Engineer: The target is a bacterial DUF2441 domain-containing protein.

Target sequence: MFAYHVITDKPIQLGKQMIFDKTHHNGVYKRVYDKIEIVNDIYKNPTKYNSDSLEYSVMVALRELALEEVRLEKYPAYPSRMSCLYVSKTLKEADDWGKYFAEIGRPTYSIAKLEIKGSCFVL

Starting nanobody, numbered sequentially along the chain: QVQLVESGGGLVQPGGSLRLSCAASRSISNLYRLGWYRQAPGKERESVASHDILGRTNYADSVKGRFTISRDNAKNTVYLQMNSLKPEDTAVYYCTTIKAFETEPSWGQGTQVTVSS

The predicted pose of the binder on its target:
Amino acid sequence: MFAYHVITDKPIQLGKQMIFDKTHHNGVYKRVYDKIEIVNDIYKNPTKYNSDSLEYSVMVALRELALEEVRLEKYPAYPSRMSCLYVSKTLKEADDWGKYFAEIGRPTYSIAKLEIKGSCFVL
Amino acid sequence: QVQLVESGGGLVQPGGSLRLSCAASRSISNLYRLGWYRQAPGKERESVASHDILGRTNYADSVKGRFTISRDNAKNTVYLQMNSLKPEDTAVYYCTTIKAFETEPSWGQGTQVTVSS
């Protein structure tokens, strides 16, 4: 089947296969998991840190945990970014998600049309 | 799945204080988003306080300055300190948690708080 995916951070290659399941976390899961305490300390003691010198893995964790907090608060039944790919059945739904991502500080987005091979869950 | 048990509710006079406790059945960490909700008779459940996975605390406007959420990870316990209690704070109070990257929150059974003279 075909579905739509909002792109906010990284370009994707057309025609490249993407695989996700319960045991196949994306490449950032462990880095985010390992960085929760330093992210909490940054929020608690922001003057202790200089954003220009933060380690790349900490910058990724800052972004991903902020997005995860929004999910936990507003959309807890939605799958985590760490274990699946969010897709929409319609272009309008994808556009609505793209506007939401822009509202929370993603500077740009685009929408890719994907062919889905495997299980797709409707939230 | 975390099991949650609330305690510390009861009858208190206006202006009084109570501390609610929420004991978790397993170790909780900063990966857990924590919340206190309440439901008065005939009303919808509302959020009272939260301690999010970023380490921030948030409060409903009606309780700001009077209520404080805290956590003790060593004791696997979440607290709600309630000061300057008012009759409109009368409700069943529920503790809830959800672990980062999961989709199913856990809820306690609730504890009754009654503020009456």

Analyst: Every structure and binding outcome here is a computed prediction, with no assay behind it.

Engineer: What does R56→N in the binder's CDR2 do?

Analyst: Predicted affinity decreases sharply. R56 rests against target Y43 in the starting design, and with asparagine the nanobody has no reliable placement. Arginine's long side chain and flat guanidinium can cover an aromatic ring, which asparagine is probably too short to do here.

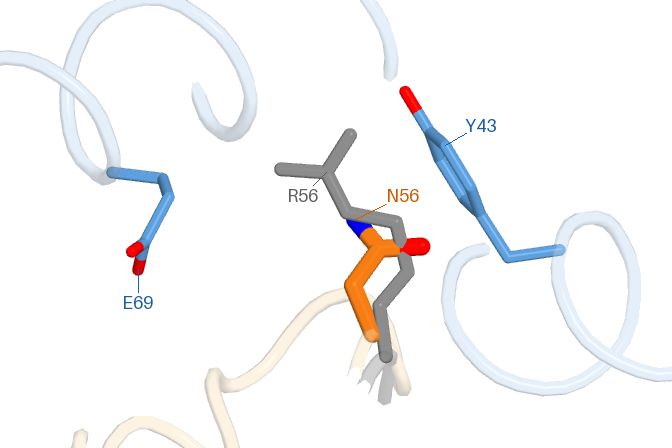
R56→N laid onto the earlier pose, with the old side chain gray, the new one orange, and target Y43 and E69 blue. In every panel, a dashed line is a polar contact in that particular model; the description keeps to bonds found in a majority of the models.

Engineer: And L31→W + L54→Y, in CDR1 and CDR2?

Analyst: That variant scores far below the incumbent, which is still the starting design. Binder L31 lies against target Y33 and I36, while binder L54 fits among target Y43, L65, A66 and E69. The larger rings may crowd these helical surfaces, but the pose is uncertain and neither substitution can be blamed separately.

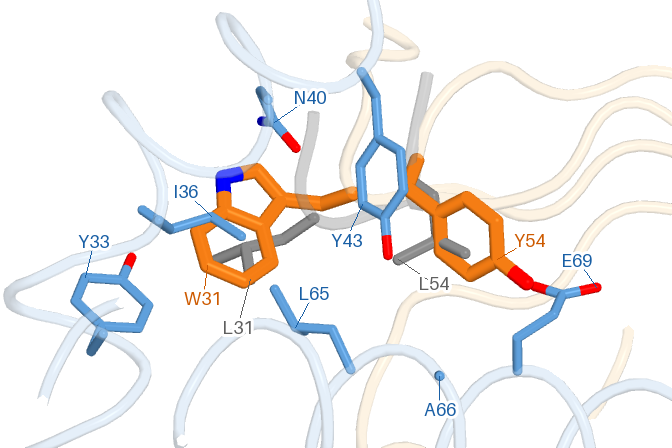
L31→W + L54→Y with target Y33, I36, Y43, L65, A66 and E69.

Engineer: How does L54→D fare alone?

Analyst: Predicted binding is greatly reduced, and no dependable pose emerges. Leucine offers a nonpolar surface to target Y43, L65 and A66. Aspartate would put a charge in that patch, close to the acidic target E69, so lost packing and repulsion are both plausible causes.

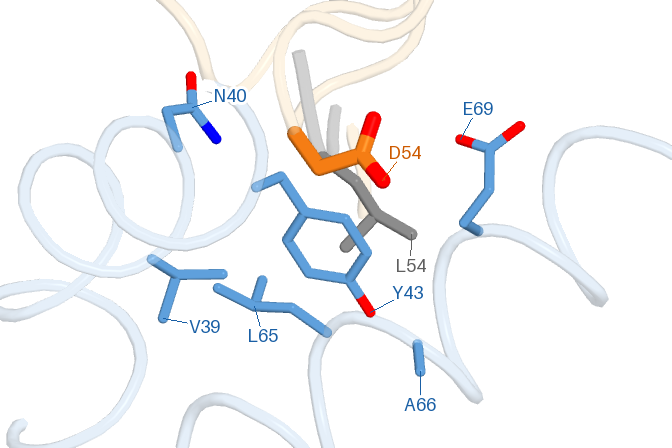
L54→D laid onto the earlier pose, with target Y43, L65, A66 and E69.

Engineer: What about L54→M + R56→I, both in CDR2?

Analyst: The modelled interface deteriorates severely. Both original residues touch target Y43, and the variant cannot be placed with confidence. Methionine is more flexible than leucine, and isoleucine is shorter than arginine and branched near the backbone. Hydrophobic character at both positions is apparently not enough, though their separate effects are unknown.

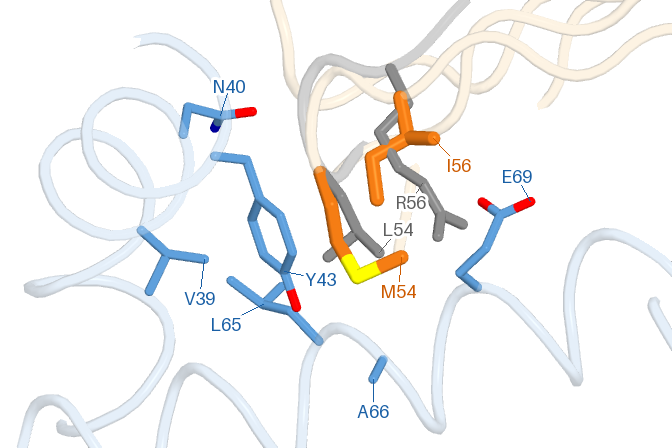
L54→M + R56→I with target Y43, L65, A66 and E69.

Engineer: What comes of R33→K + G55→N, in CDR1 and CDR2?

Analyst: Predicted affinity decreases steeply, leaving no clear binding mode. Binder R33 forms a salt bridge with target E69 and lies along target L72 and E73, while binder G55 only grazes target N40. Lysine keeps the charge but lacks arginine's forked hydrogen-bonding group, and replacing glycine may strain the loop. Either could be responsible.

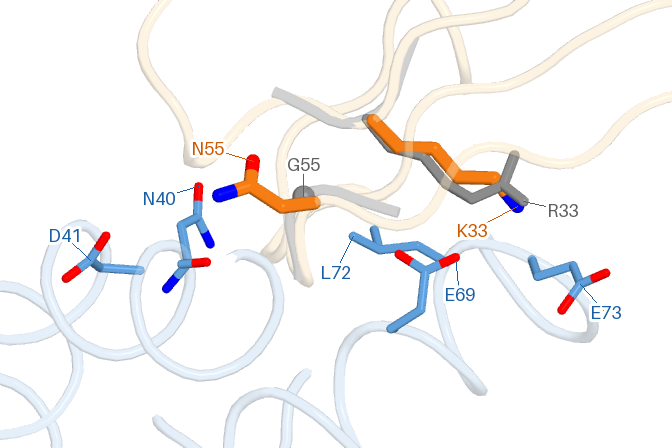
R33→K + G55→N laid onto the earlier pose, with target N40, E69, L72 and E73.

Engineer: And I53→N in CDR2?

Analyst: It scores far below the incumbent. Binder I53 nestles against target E68, E69 and L72, with backbone hydrogen bonds to target N40 and E69. Asparagine could in principle keep those bonds, yet the pose becomes unreliable, suggesting that the nonpolar side chain helps seat the loop.

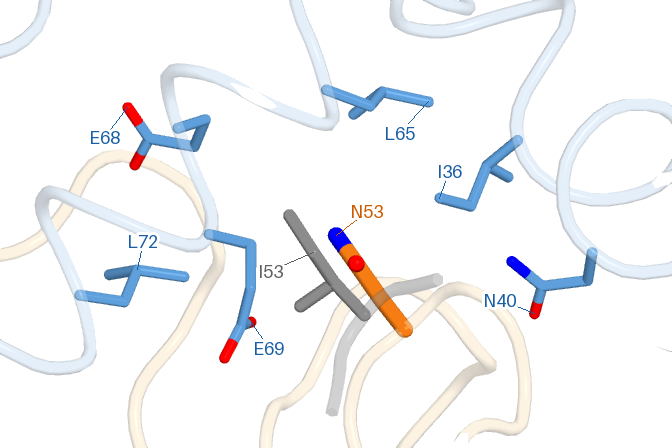
I53→N laid onto the earlier pose, with target N40, E68, E69 and L72.

Engineer: What happens with R33→S?

Analyst: Predicted binding is much reduced, with no trustworthy placement. Serine is neutral and short, so it cannot form the salt bridge to target E69 and is unlikely to reach target L72 or E73. This single substitution shows that the prediction depends on R33, without separating charge from reach.

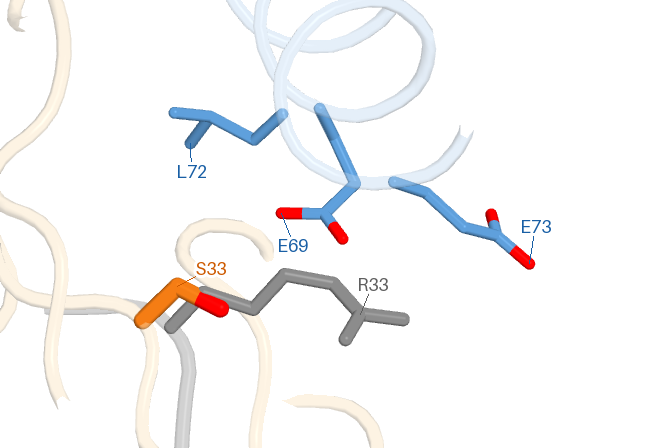
R33→S with target E69, L72 and E73.

Engineer: In CDR3, what does F101→V do?

Analyst: The modelled interface deteriorates badly. Binder F101 contacts target Y29, V32, E68, S80 and M82, spanning helix and loop residues, and makes a backbone hydrogen bond to E68. Valine yields no settled pose. It is hydrophobic too, but probably cannot fill the space the ring occupies.

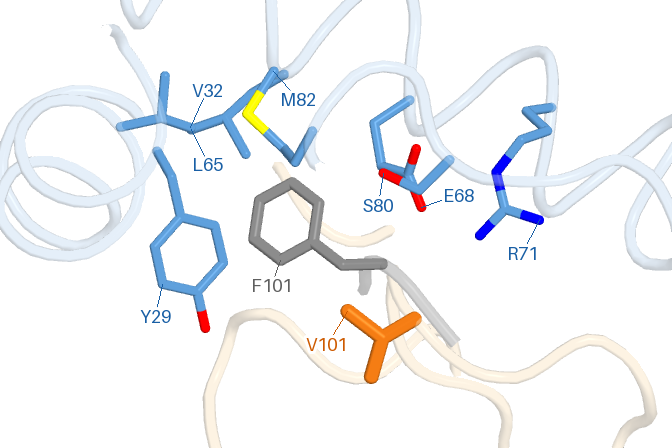
F101→V laid onto the earlier pose, with target Y29, V32, E68, S80 and M82.

Engineer: And next to it, A100→Y?

Analyst: There is a large decrease in predicted affinity. Binder A100 only brushes target E68 and L72, and with tyrosine the complex is poorly defined. Light contact need not mean spare room: the ring may collide with the target or disturb the neighbouring binder F101.

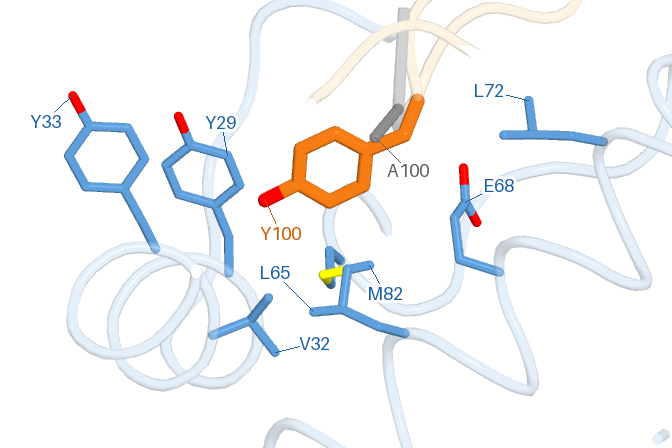
A100→Y with target Y29, V32, Y33, E68 and L72.

Engineer: How about L31→D + T103→D, in CDR1 and CDR3?

Analyst: Predicted affinity increases, and this variant becomes the incumbent. Binder D31 gives up leucine's contact with target I36 but stays against target Y33 and adds a hydrogen bond to it, as suits a carboxylate beside a tyrosine. Binder D103 loses threonine's packing with target A77 and only skims target K22, R71 and P76.

Elsewhere, binder N30 now meets target E37, binder F101 reaches target Y33, and binder G55 gains a backbone hydrogen bond to target N40. The contacts point toward D31, but this pair alone cannot assign the credit.

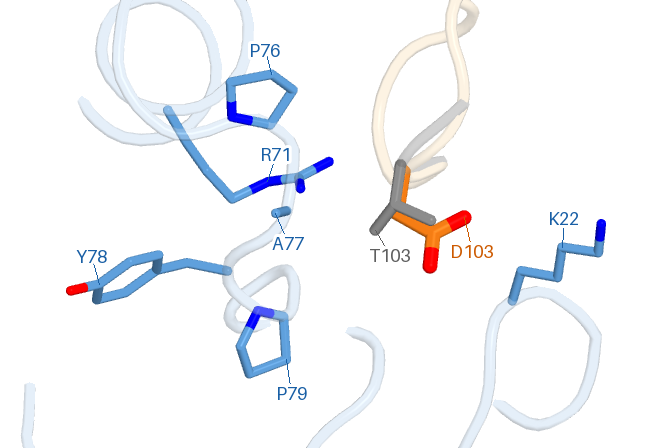
T103→D with target K22, R71, P76 and A77.

Engineer: On that background, what about R56→P + E102→L, in CDR2 and CDR3?

Analyst: The variant scores far below the incumbent and lacks a credible pose. Beforehand, binder R56 leans on target Y43 and binder E102 makes a backbone hydrogen bond to target R71. Proline restricts the backbone, and leucine removes a negative charge near that target arginine. Either may contribute.

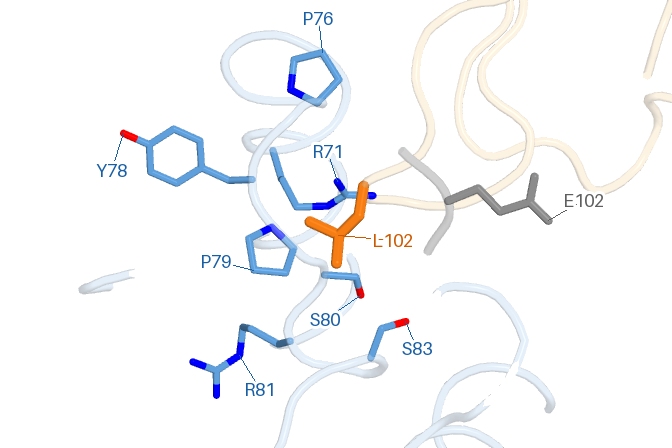
E102→L laid onto the earlier pose, with target R71, P76, Y78 and S80.

Engineer: What does the reversion D103→T do?

Analyst: Predicted binding is improved, making this the incumbent. Threonine regains its contact with target A77 in place of aspartate's glancing ones, probably because its methyl group suits that small nonpolar side chain. Only L31→D is carried forward, so the earlier gain belongs to it and comes despite T103→D.

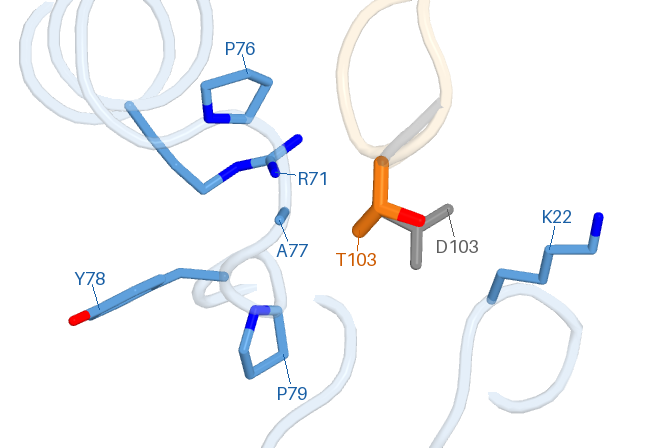
D103→T with target K22, R71, P76 and A77.

Engineer: How does R56→S compare?

Analyst: Predicted affinity decreases heavily. Where arginine lies against target Y43, serine leaves the nanobody without a convincing position. As with asparagine, a short polar side chain seems unable to supply the surface that this ring needs.

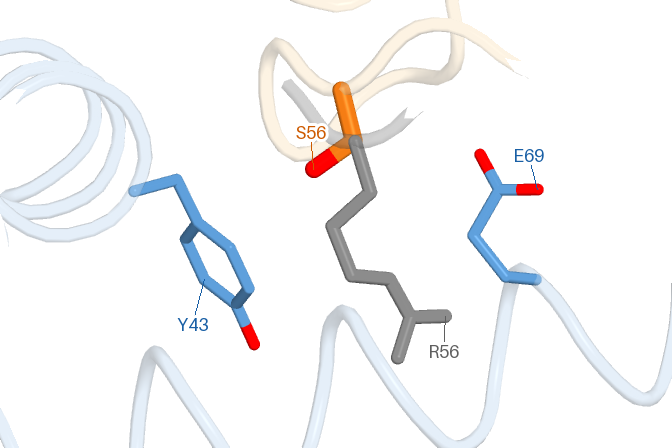
R56→S with target Y43 and E69.

Engineer: And R33→Y?

Analyst: It scores below the incumbent. The new tyrosine still lies against target E69 and L72, but the salt bridge and the contact with target E73 disappear, and binder I53 loses touch with target L65. Unlike serine, tyrosine preserves a pose, which suggests that bulk does part of arginine's job and charge adds to it. The serine variant lacks binder D31, however, so the comparison is imperfect.

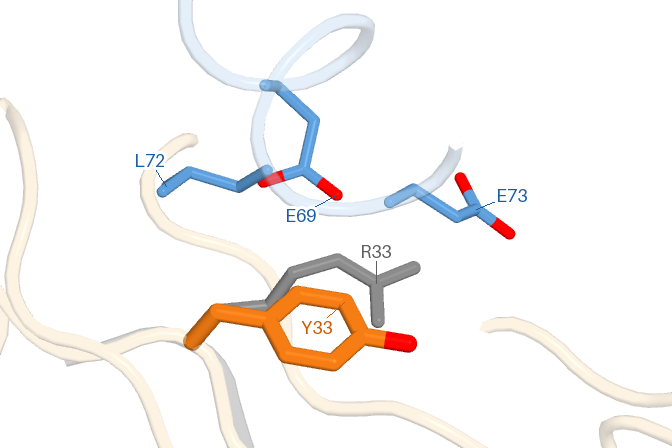
R33→Y with target E69, L72 and E73.

Engineer: What is the result of R56→F + F101→P?

Analyst: Predicted binding is reduced. Binder F56 keeps the contact with target Y43. Binder P101 retains target M82 but leaves the ring's other partners, instead touching target H25 and S83, and its backbone hydrogen bond goes to target R71 in place of E68.

Binder R33 gains a salt bridge to target E73 and binder A100 settles against target E68, while binder N30 loses its hold on target E37 and N40. The interface appears to shift, with the new contacts failing to repay the lost ones. Neither substitution is isolated.

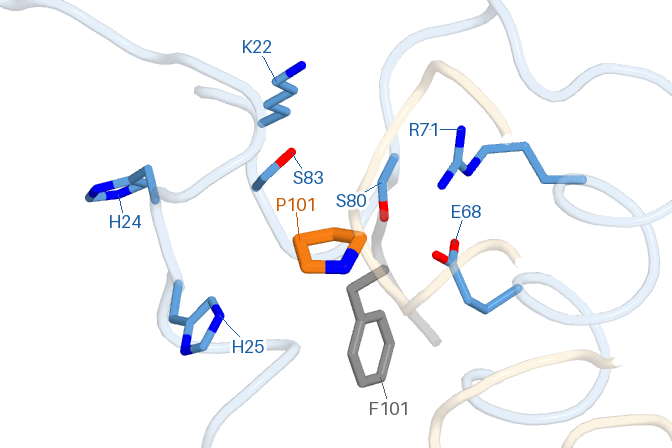
F101→P with target H25, E68, R71, S80 and S83.

Engineer: What about G55→N + F101→H?

Analyst: The modelled interface deteriorates greatly. Binder N55 has no consistent target contact, so glycine's backbone bond to target N40 is gone. Binder H101 keeps target Y29, E68 and M82 and forms hydrogen bonds to target Y33 and S80, but loses the nonpolar target V32 and L65.

Again binder R33 gains a salt bridge to target E73, while binder N30 parts from target E37 and N40. Extra polar bonds apparently do not offset these losses, though each substitution's share is unclear.

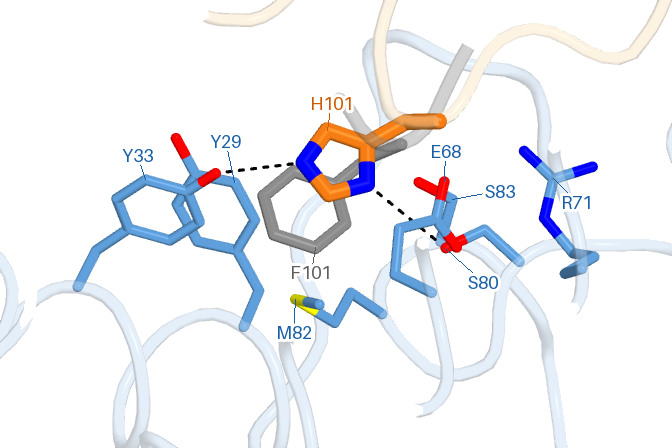
F101→H with target Y29, Y33, E68, S80 and M82.

Engineer: And R33→Y + F101→W?

Analyst: This pair scores far below the incumbent, with no reliable pose. Tyrosine removes the salt bridge to target E69, but that substitution alone costs less, so tryptophan seems to add to the damage. Its double ring may be too large for the space that phenylalanine fills among target Y29, V32, L65 and M82.

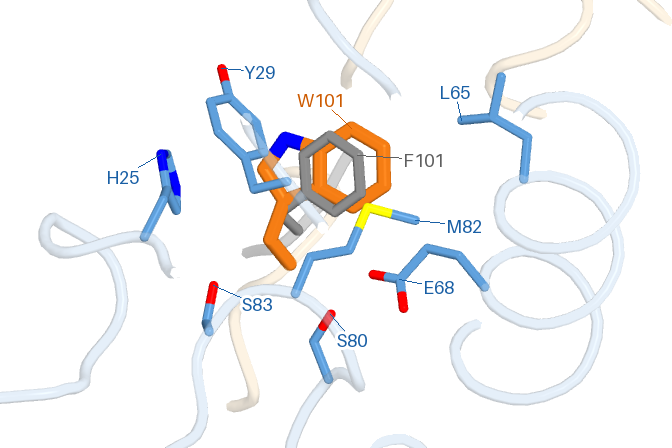
F101→W with target Y29, L65, E68, S80 and M82.

Engineer: How does R33→Y + T103→D fare?

Analyst: Predicted binding is drastically reduced, and the placement is uncertain. Separately, these substitutions cost the salt bridge to target E69 and the packing with target A77, yet each leaves a defined complex. Weakening both sites together is probably more than the interface can absorb.

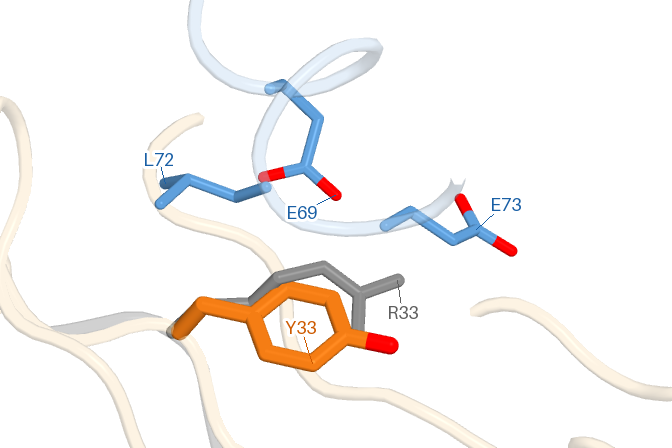
R33→Y with target E69, L72 and E73.

Engineer: Which design is best overall?

Analyst: The starting nanobody with L31→D alone. It scores far above the start, and its predicted interface is moderately confident.

Final sequence: QVQLVESGGGLVQPGGSLRLSCAASRSISNDYRLGWYRQAPGKERESVASHDILGRTNYADSVKGRFTISRDNAKNTVYLQMNSLKPEDTAVYYCTTIKAFETEPSWGQGTQVTVSS

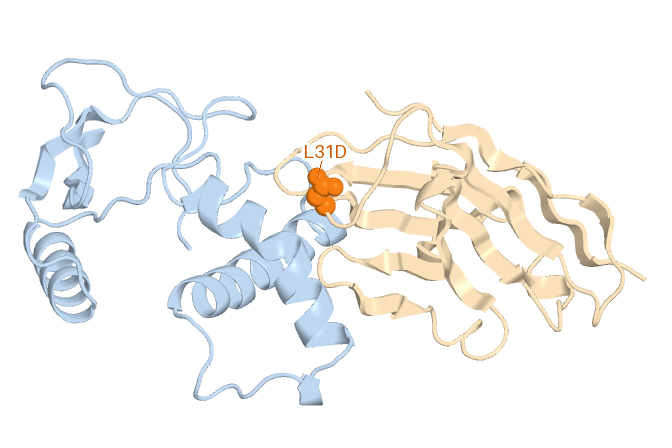
The whole final complex, with the target pale blue, the binder pale orange and the L31→D side chain as orange spheres.

Engineer: What does this target want from a binder?

Analyst: In CDR1, the predictions favor aspartate at 31, hydrogen bonding to target Y33, and arginine at 33, pairing with target E69 while reaching along L72 and E73. In CDR2, they favor nonpolar I53 and L54 against the target helix bearing L65 and E69, and a long arginine at 56 against target Y43. Binder G55 supplies a backbone bond to target N40, although its replacement is only seen in pairs. In CDR3, they favor a small residue at 100, phenylalanine at 101 among target Y29, V32, Y33, L65 and M82, and threonine at 103 beside target A77.

They disfavor short polar side chains at binder positions 33, 53, 54 and 56, a bulky ring at 100, and aspartate at 103. Every variant that replaces binder F101 also scores lower. The favored pattern keeps the nonpolar packing and the salt bridge intact and adds a well-placed polar partner for target Y33.